Designing a Nanobody against a Bacterial PF07103 Family Protein

A protein surface that mixes acidic, basic and nonpolar groups poses a chemical problem: a binder must cover the nonpolar atoms while leaving each nearby charge with either a partner or access to water. The site considered here, formed by strands and loops of a bacterial PF07103 family protein, was such a surface, and the binder was a 114-residue nanobody. No binding was measured, and all the structures and effects described were computed predictions.

Target sequence: MNHFERIVDRYGGWKLWDRLDFVEFDFQHLGGPLPLLKGLGRTFGKYGSVRVFPKKFVAEFLEYPVPGKKIVFQNGKVGIFNSDDDPNTFKIRNYRESFLGLRKYRRWSSLDASYFFGYAVTQYLSVPFILREYTVREVELADGGLHIDAKFPQYLHTHCEKQSYRFDKEGLLVRNDYTADIVGPWAKGAHFTTLFQEIDGLPIPTKRNVFVRLGGFATPIPVLSAILKPLKVHFR

Starting nanobody: DVQLQESGGGLVQAGGSLRLSCAASGSIDKFTYMGWWRQAPGKEREFVARIKSGGNTYLADSVKGRFTISIDSAENTLALQMNRLKPEDTAVYYCFARYVKRYWGQGTQVTVSS

This is the structural model for those sequences.
């Protein structure tokens, strides 16, 4: 069994992934310079929860922006629905285009925030499983971990095309490097995951910290912090 | 499917109190959050309060300080304690719970007389 397959096994294996429907969590804390500059408070967890369908690239921000509503992200599309609606109809457009030009410097609407965090959480919860398809290079690390370089297709909405992932010797994700393209080409981040909680065989990090990155070096300059309490893992 | 059944509604004098209960056909511990909505005659259904798994609560501004939402795990019920009731609180009150699907109760009438 190669190293990547051992990492997948640490996350419950392909059998878990085949059955995985959604992960639901509470945004207990969202802070740091980026949320502040974009005008975000405790918006995603105030009234409800966030439900992520990683295999479908869908995220639902429940009871958001207000009770009785939800905002749904579906791989590039974003829409506001009544909480009881099945999200089967979207305004047909590429929401990423909302960040072109000078608009990337504005404060974020609820839809802007849901696009950004929607693609982020859907991809985060699909790792390591989707990396089987998108890995372009693997490097064994001296500490027993694995470094993965990935290249994502343009149709898959994520931070940027080329990203990297570092897994520790136990197979847990500890670092994801990217550029947050919708924020700007300078928005290079080193994203750290810690304090994993295992639910039904799926390890989920409860703490996420993003720092400004210079090349491969993670500076101590913060960008974003989040505390996410997993509420439920649901299988088909 | 999960069934939700409200009880505890009725007629009460302004300034009085009522306690609504919502019973679930299965364990309420599986819900990620539960809550109460109300609908007054001729108006849209409106949010009243919700409680998340783990105890975090939120109440609408119109009822803050007067209403309290809680879960009794031993009785497997969601409760809404309504104090200092006003005629404006007159409505059908619906229990709401979130699991895989969204679940609603049938509603219980609360009438607050002047």
């Amino acid at each position: 069994m190669n190293h990547f397959e051992r990492i997948v096994d640490r996350y419950g294996g392909w059998k878990l992934w085949d059955r995985l429907d959604f992960v639901e969590f509470d945004f207990q804390h969202l802070g740091g310079p980026l949320p502040l500059l974009k005008g975000l408070g405790r918006t995603f967890g105030k009234y409800g929860s966030v439900r992520v369908f990683p295999k479908k690239f869908v995220a639902e921000f429940l009871e958001y922006p207000v009770p009785g509503k939800k905002i749904v992200f579906q791989n590039g599309k974003v829409g506001i629905f009544n909480s009881d609606d099945d999200p089967n109809t979207f305004k047909i457009r590429n929401y990423r285009e909302s960040f072109l030009g000078l608009r990337k410097y504005r404060r974020w609407s609820s839809l802007d925030a849901s696009y950004f965090f929607g693609y982020a959480v859907t991809q985060y919860l699909s790792v390591p499983f989707i990396l089987r398809e998108y890995t372009v290079r693997e490097v064994e690390l001296a500490d027993g971990g694995l470094h993965i370089d990935a290249k994502f297709p343009q149709y898959l909405h994520t931070h940027c095309e080329k990203q990297s992932y570092r897994f520790d010797k136990e197979g847990l994700l500890v670092r994801n490097d990217y550029t947050a393209d919708i924020v700007g080409p300078w928005a290079k981040g080193a994203h750290f995951t810690t304090l994993f909680q295992e639910i039904d065989g799926l390890p989920i990090p409860t703490k996420r910290n993003v720092f400004v990155r210079l090349g491969g070096f993670a500076t101590p300059i913060p960008v974003l912090s989040a505390i996410l309490k997993p509420l439920k893992v649901h299988f088909r | 499917d999960v069934q939700l059944q409200e009880s505890g509604g009725g007629l009460v004098q302004a300034g009085g109190s009522l306690r609504l209960s919502c019973a679930a056909s299965g364990s309420i511990d599986k819900f990620t959050y539960m809550g109460w909505w109300r609908q007054a005659p001729g108006k849209e259904r409106e949010f009243v309060a919700r409680i998340k798994s783990g105890g975090n609560t939120y109440l609408a501004d119109s009822v803050k300080g007067r209403f309290t939402i809680s879960i009794d795990s031993a009785e497997n019920t969601l409760a809404l304690q309504m104090n200092r009731l006003k005629p404006e609180d007159t409505a059908v009150y619906y229990c709401f719970a979130r699991y895989v699907k969204r679940y609603w109760g049938q509603g219980t009438q609360v009438t607050v007389s002047s």

Residues are numbered sequentially along each chain, without an antibody numbering scheme. In the starting model, the nanobody's first complementarity-determining region (CDR1) lay against target Glu24, Glu63, Leu231 and Lys232. CDR2 met Asp26 and the loop from Gly45 to Gly48, while CDR3 reached Arg51, Asp84 and His234. Each mutant was made from, and compared with, the best design so far, called the baseline.

1. Consider K52F/Y58D/V100I/R102N, which was predicted to worsen binding greatly. In the baseline, binder Lys52 and Arg102 formed salt bridges with target Asp26 and Asp84, respectively. Binder Tyr58 rested on target Lys46 and Tyr47, and the Val100 backbone hydrogen-bonded to target Arg51. The mutant could not be placed reliably on the target, and the loss could not be assigned to any one change. The starting design remained the baseline.

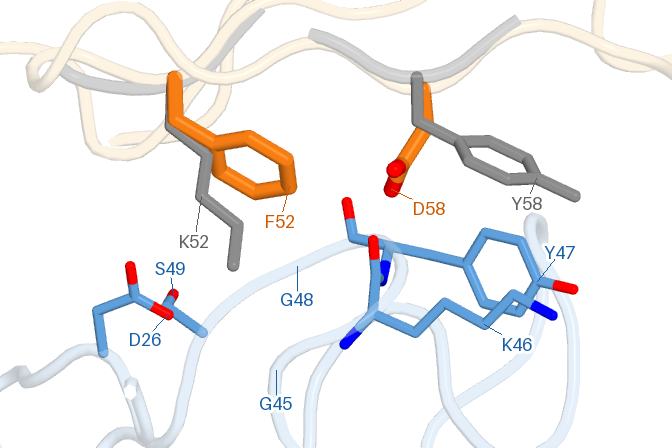
K52F and Y58D, laid onto the earlier pose near target Asp26, Lys46 and Tyr47, with old side chains gray, new ones orange and target residues blue. These views use one predicted model apiece and draw its polar contacts as dashes; a bond that most other predictions lack is treated as absent in the text.

2. The predicted effect of Y33R on affinity was detrimental. Tyr33, in CDR1, had packed against target Gly48 and Glu63 and hydrogen-bonded to the latter. Arginine might seem a natural partner for glutamate, but no dependable binding geometry emerged. A long cation may have been hard to accommodate here, and the change was discarded.

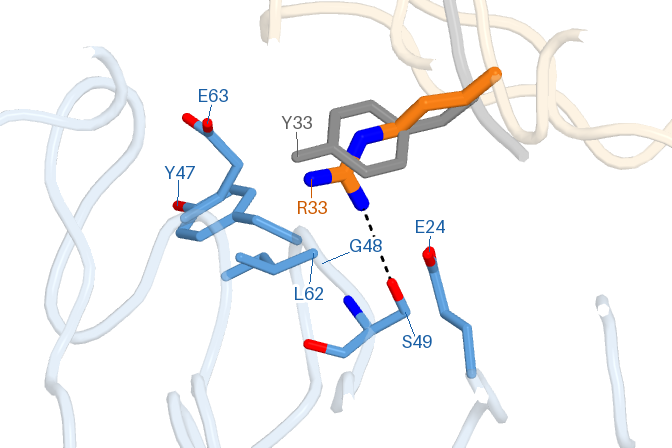
Y33R with target Tyr47, Gly48 and Glu63.

3. Y33L/R98Q yielded a binder expected to grip the target more firmly than the baseline. Leu33 only grazed target Tyr47, Gly48 and Glu63. In CDR3, Arg98 had paired with target Glu60 but also lay near the like charge of target Arg51, whereas neutral Gln98 simply kept the packing on Leu62. Relief of that repulsion may have outweighed the lost polar contacts, which included the bridge from binder Arg102 to Asp84, although neither change was tested alone. Both were carried forward.

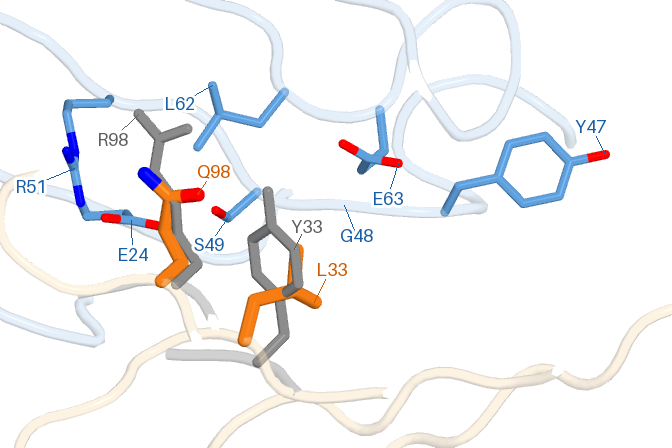
Y33L/R98Q with target Gly48, Arg51, Leu62 and Glu63.

4. In summary, R102H was a large predicted setback. In the new baseline, Arg102 of CDR3 formed a salt bridge with target Glu63. Histidine is shorter and mostly uncharged at neutral pH, so it probably could not replace that interaction. The mutant's placement was uncertain, and arginine was retained.

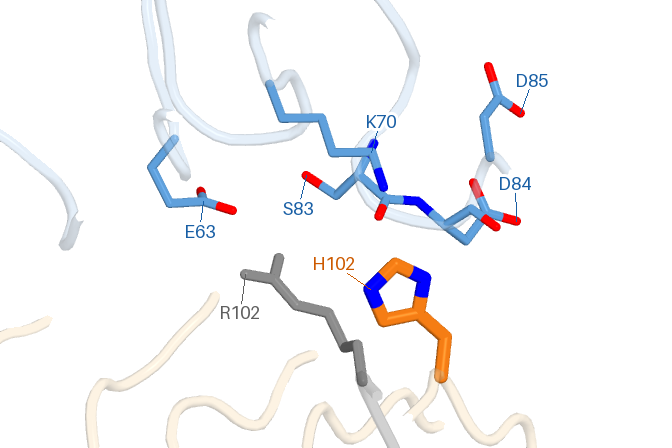
R102H with target Glu63, Ser83 and Asp84.

5. The computed consequence of K52F was strengthened binding. Lys52, in CDR2, had paired with target Asp26 and hydrogen-bonded to the backbone of Gly45 and Gly48. Phenylalanine gave up these bonds but spread its packing across Asp26, Gly48, Ser49 and Leu231. Binder Asn56 now supplied a hydrogen bond to Asp26, and binder Phe47 settled against target Tyr47, although a few contacts elsewhere lapsed. A flat ring apparently served better than a salt bridge when a neighbor could satisfy the carboxylate. K52F joined the baseline, despite having been part of the unfavorable first mutant.

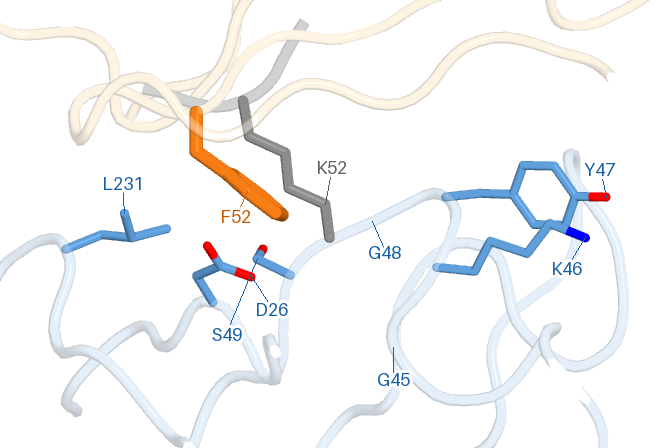
K52F with target Asp26, Gly48, Ser49 and Leu231.

6. The binder bearing Y58G was predicted to stick to the target better than the baseline. Tyr58, also in CDR2, had hydrogen-bonded to target Lys46 and packed against both it and Tyr47. Glycine scarcely reached Lys46, but Asp61 of the binder framework gained a salt bridge with that lysine. Removing the ring may have let the charges approach each other, and the change was kept.

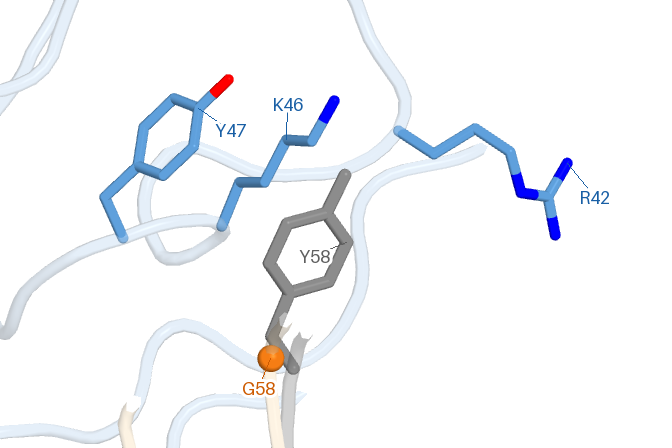
Y58G with target Lys46 and Tyr47.

7. Consider F52I, which in the model weakened binding severely. Isoleucine still touched target Asp26 and Leu231 but no longer covered Gly48 and Ser49. Binder Gln98 lost the hydrogen bonds it had by then formed with target Glu24 and Ser49, and binder Tyr99 left His234. New contacts from framework Trp37 and Trp104 did not compensate. Hydrophobicity alone thus seemed insufficient without the broad face of the ring, and Phe52 stayed.

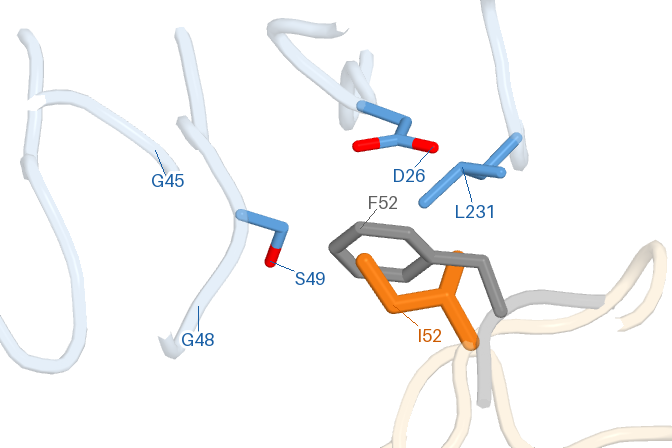
F52I with target Asp26, Gly48, Ser49 and Leu231.

8. The expected effect of D29S/S53I/G54N/V100I on affinity was beneficial. In CDR1, Asp29 had made no lasting contact, whereas the Ser29 backbone hydrogen-bonded to target Lys232. In CDR2, Ser53 and Gly54 had only brushed target Leu231; Ile53 and Asn54 both packed against it, and Asn54 also hydrogen-bonded to Asp26. Ile100 preserved the backbone bond that valine had made to target Arg51. Fuller burial of the leucine was a plausible explanation, but the contributions were not separated. All four changes entered the baseline.

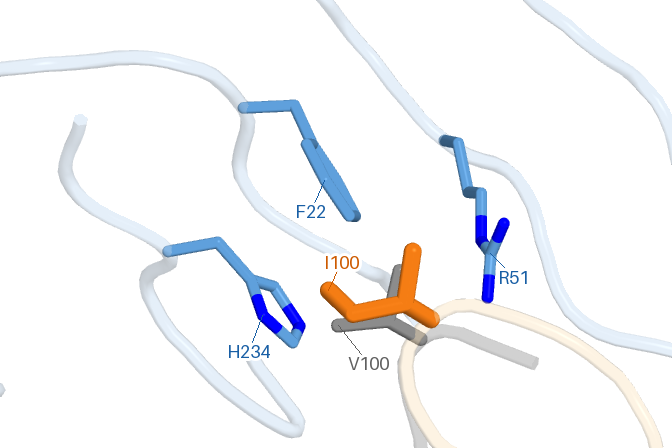
V100I with target Phe22, Arg51 and His234.

9. G58A yielded a binder predicted to grip the target about as firmly as the baseline. Like glycine, alanine made only glancing contact with target Lys46. Elsewhere, binder Trp37 gained packing on target Gly68, and Ser29 lost its backbone bond to Lys232. There was apparently room for a methyl group but no advantage in it, so Gly58 remained.

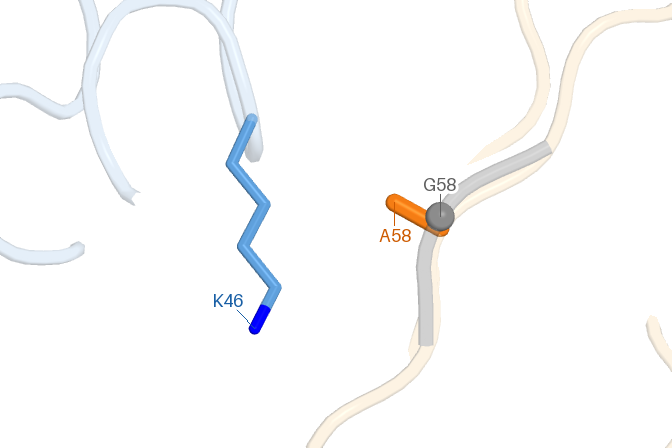
G58A with target Lys46.

10. The computed verdict on F52Y/I53L was a major setback. Binder Phe52 and Ile53 had both packed against target Leu231, and with their replacements no reliable arrangement of the complex was found. The added hydroxyl may have lacked room, or the different branching of leucine may have fitted poorly. The pair could not distinguish these possibilities, and neither change was kept.

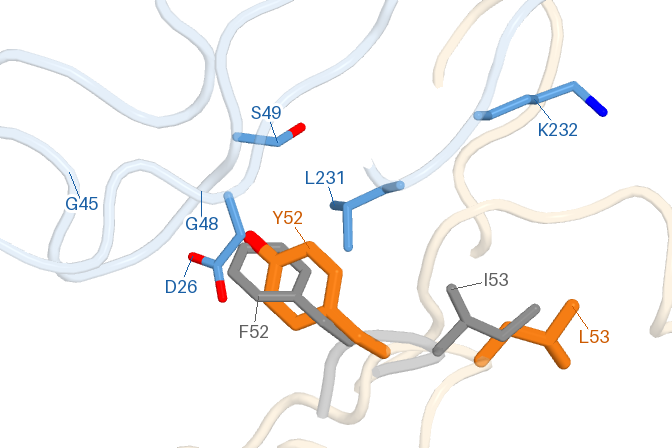
F52Y/I53L with target Asp26, Gly48, Ser49 and Leu231.

11. The predicted consequence of S29A/T32V/F52V/N56G was greatly weakened binding. Besides shrinking binder Ser29 and removing the ring of Phe52, these changes eliminated the side-chain groups with which Thr32 and Asn56 could hydrogen-bond to target Glu24 and Asp26. The model gave no trustworthy placement. Loss of the ring was a likely contributor, given the result for F52I, but the others may also have mattered. The baseline stood.

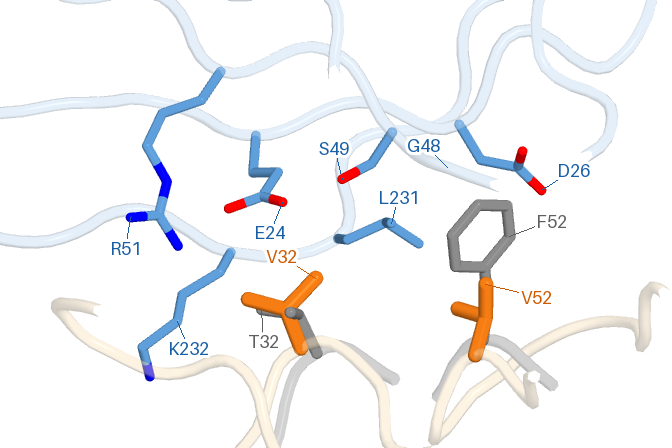
T32V and F52V with target Glu24, Asp26, Gly48 and Leu231.

12. The binder bearing N54L was expected to stick to the target far worse than the baseline. Leucine kept the packing on target Leu231 but could not reproduce the hydrogen bond from Asn54 to Asp26. Binder Ile53 also lost its packing on Leu231, while Ser29 and Arg50 lost hydrogen bonds to target Lys232 and Gly45, respectively. A side chain of this size beside the carboxylate apparently needed to be polar, and Asn54 was retained.

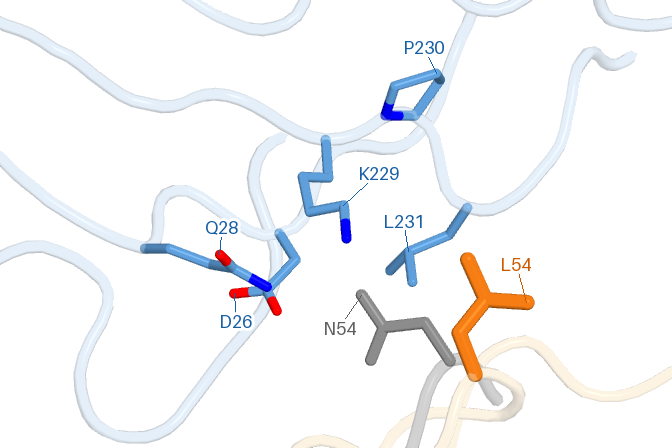
N54L with target Asp26, Gln28 and Leu231.

13. Consider K30R, which left predicted binding essentially unaltered. Both lysine and arginine at this CDR1 position merely skirted target Lys232. Exchanging one cation for another at the margin of the interface presumably mattered little, and the baseline kept Lys30.

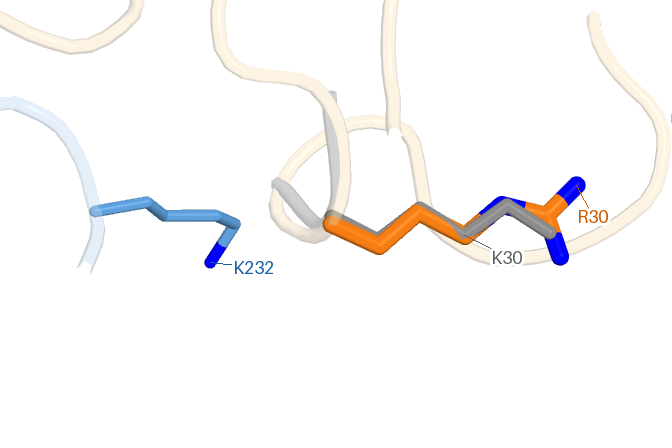
K30R with target Lys232.

14. The modelled effect of T32N on affinity was detrimental. Thr32, in CDR1, had hydrogen-bonded to target Glu24 and packed against Glu24, Leu231 and Lys232. Asparagine added a hydrogen bond to target His234 but gave up the packing on Leu231. The nonpolar contact offered by threonine seemed to be worth more than the extra bond, so Thr32 stayed.

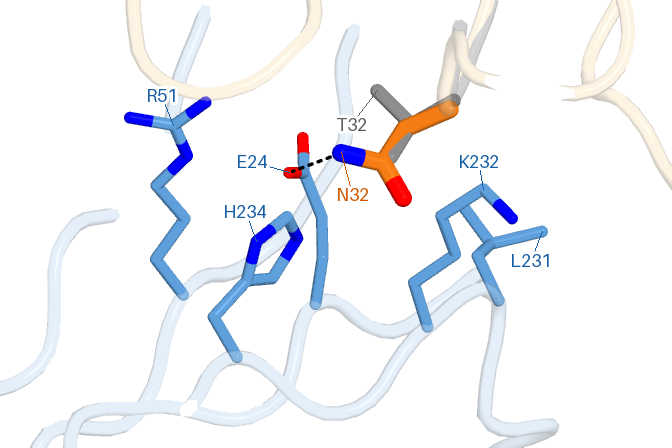
T32N with target Glu24, Leu231, Lys232 and His234.

15. S29Q yielded a binder computed to grip the target about as firmly as the baseline. Gln29 made only slight contact with target Lys232, and the backbone hydrogen bond of Ser29 disappeared. As with G58A, losing this bond carried no evident cost, which suggested that it was dispensable. The change was not adopted.

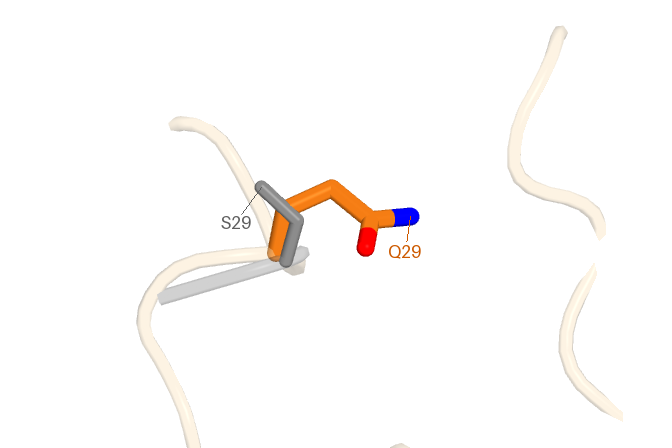
S29Q, with no target residue near enough to be drawn.

The best design overall was mutant 8, which carried D29S/Y33L/K52F/S53I/G54N/Y58G/R98Q/V100I relative to the start. It was predicted to bind far better than the starting nanobody, and its interface was modelled with confidence.

Final nanobody: DVQLQESGGGLVQAGGSLRLSCAASGSISKFTLMGWWRQAPGKEREFVARIFINGNTGLADSVKGRFTISIDSAENTLALQMNRLKPEDTAVYYCFAQYIKRYWGQGTQVTVSS

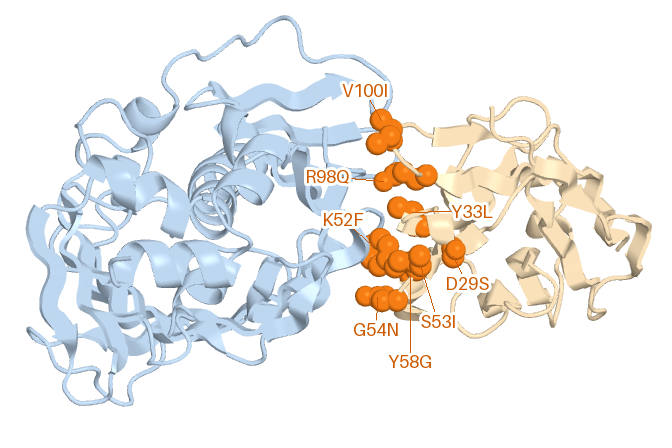
The whole final complex, with the target pale blue, the binder pale orange and the side chains that differ from the start shown as orange spheres.

The predictions favored a binder that covered target Leu231 and the Gly48–Ser49 surface while giving the neighboring carboxylates polar partners. In the binder, this meant a phenylalanine ring at position 52, a small side chain capable of both packing and hydrogen bonding at 32 (threonine), an amide facing target Asp26 at 54, and arginine at 102 to pair with target Glu63. A very small residue at 58 accompanied the salt bridge from binder Asp61 to target Lys46. Leu33, Ile53 and neutral Gln98 were favored only in combination with other changes. Binder Arg50, Asn56 and the backbone of Tyr99 and Ile100 supplied further hydrogen bonds, while positions 29 and 30 tolerated the single changes tried. The predictions argued against arginine at 33, histidine at 102, asparagine at 32, an aliphatic replacement for the ring at 52, and leucine in place of the amide at 54.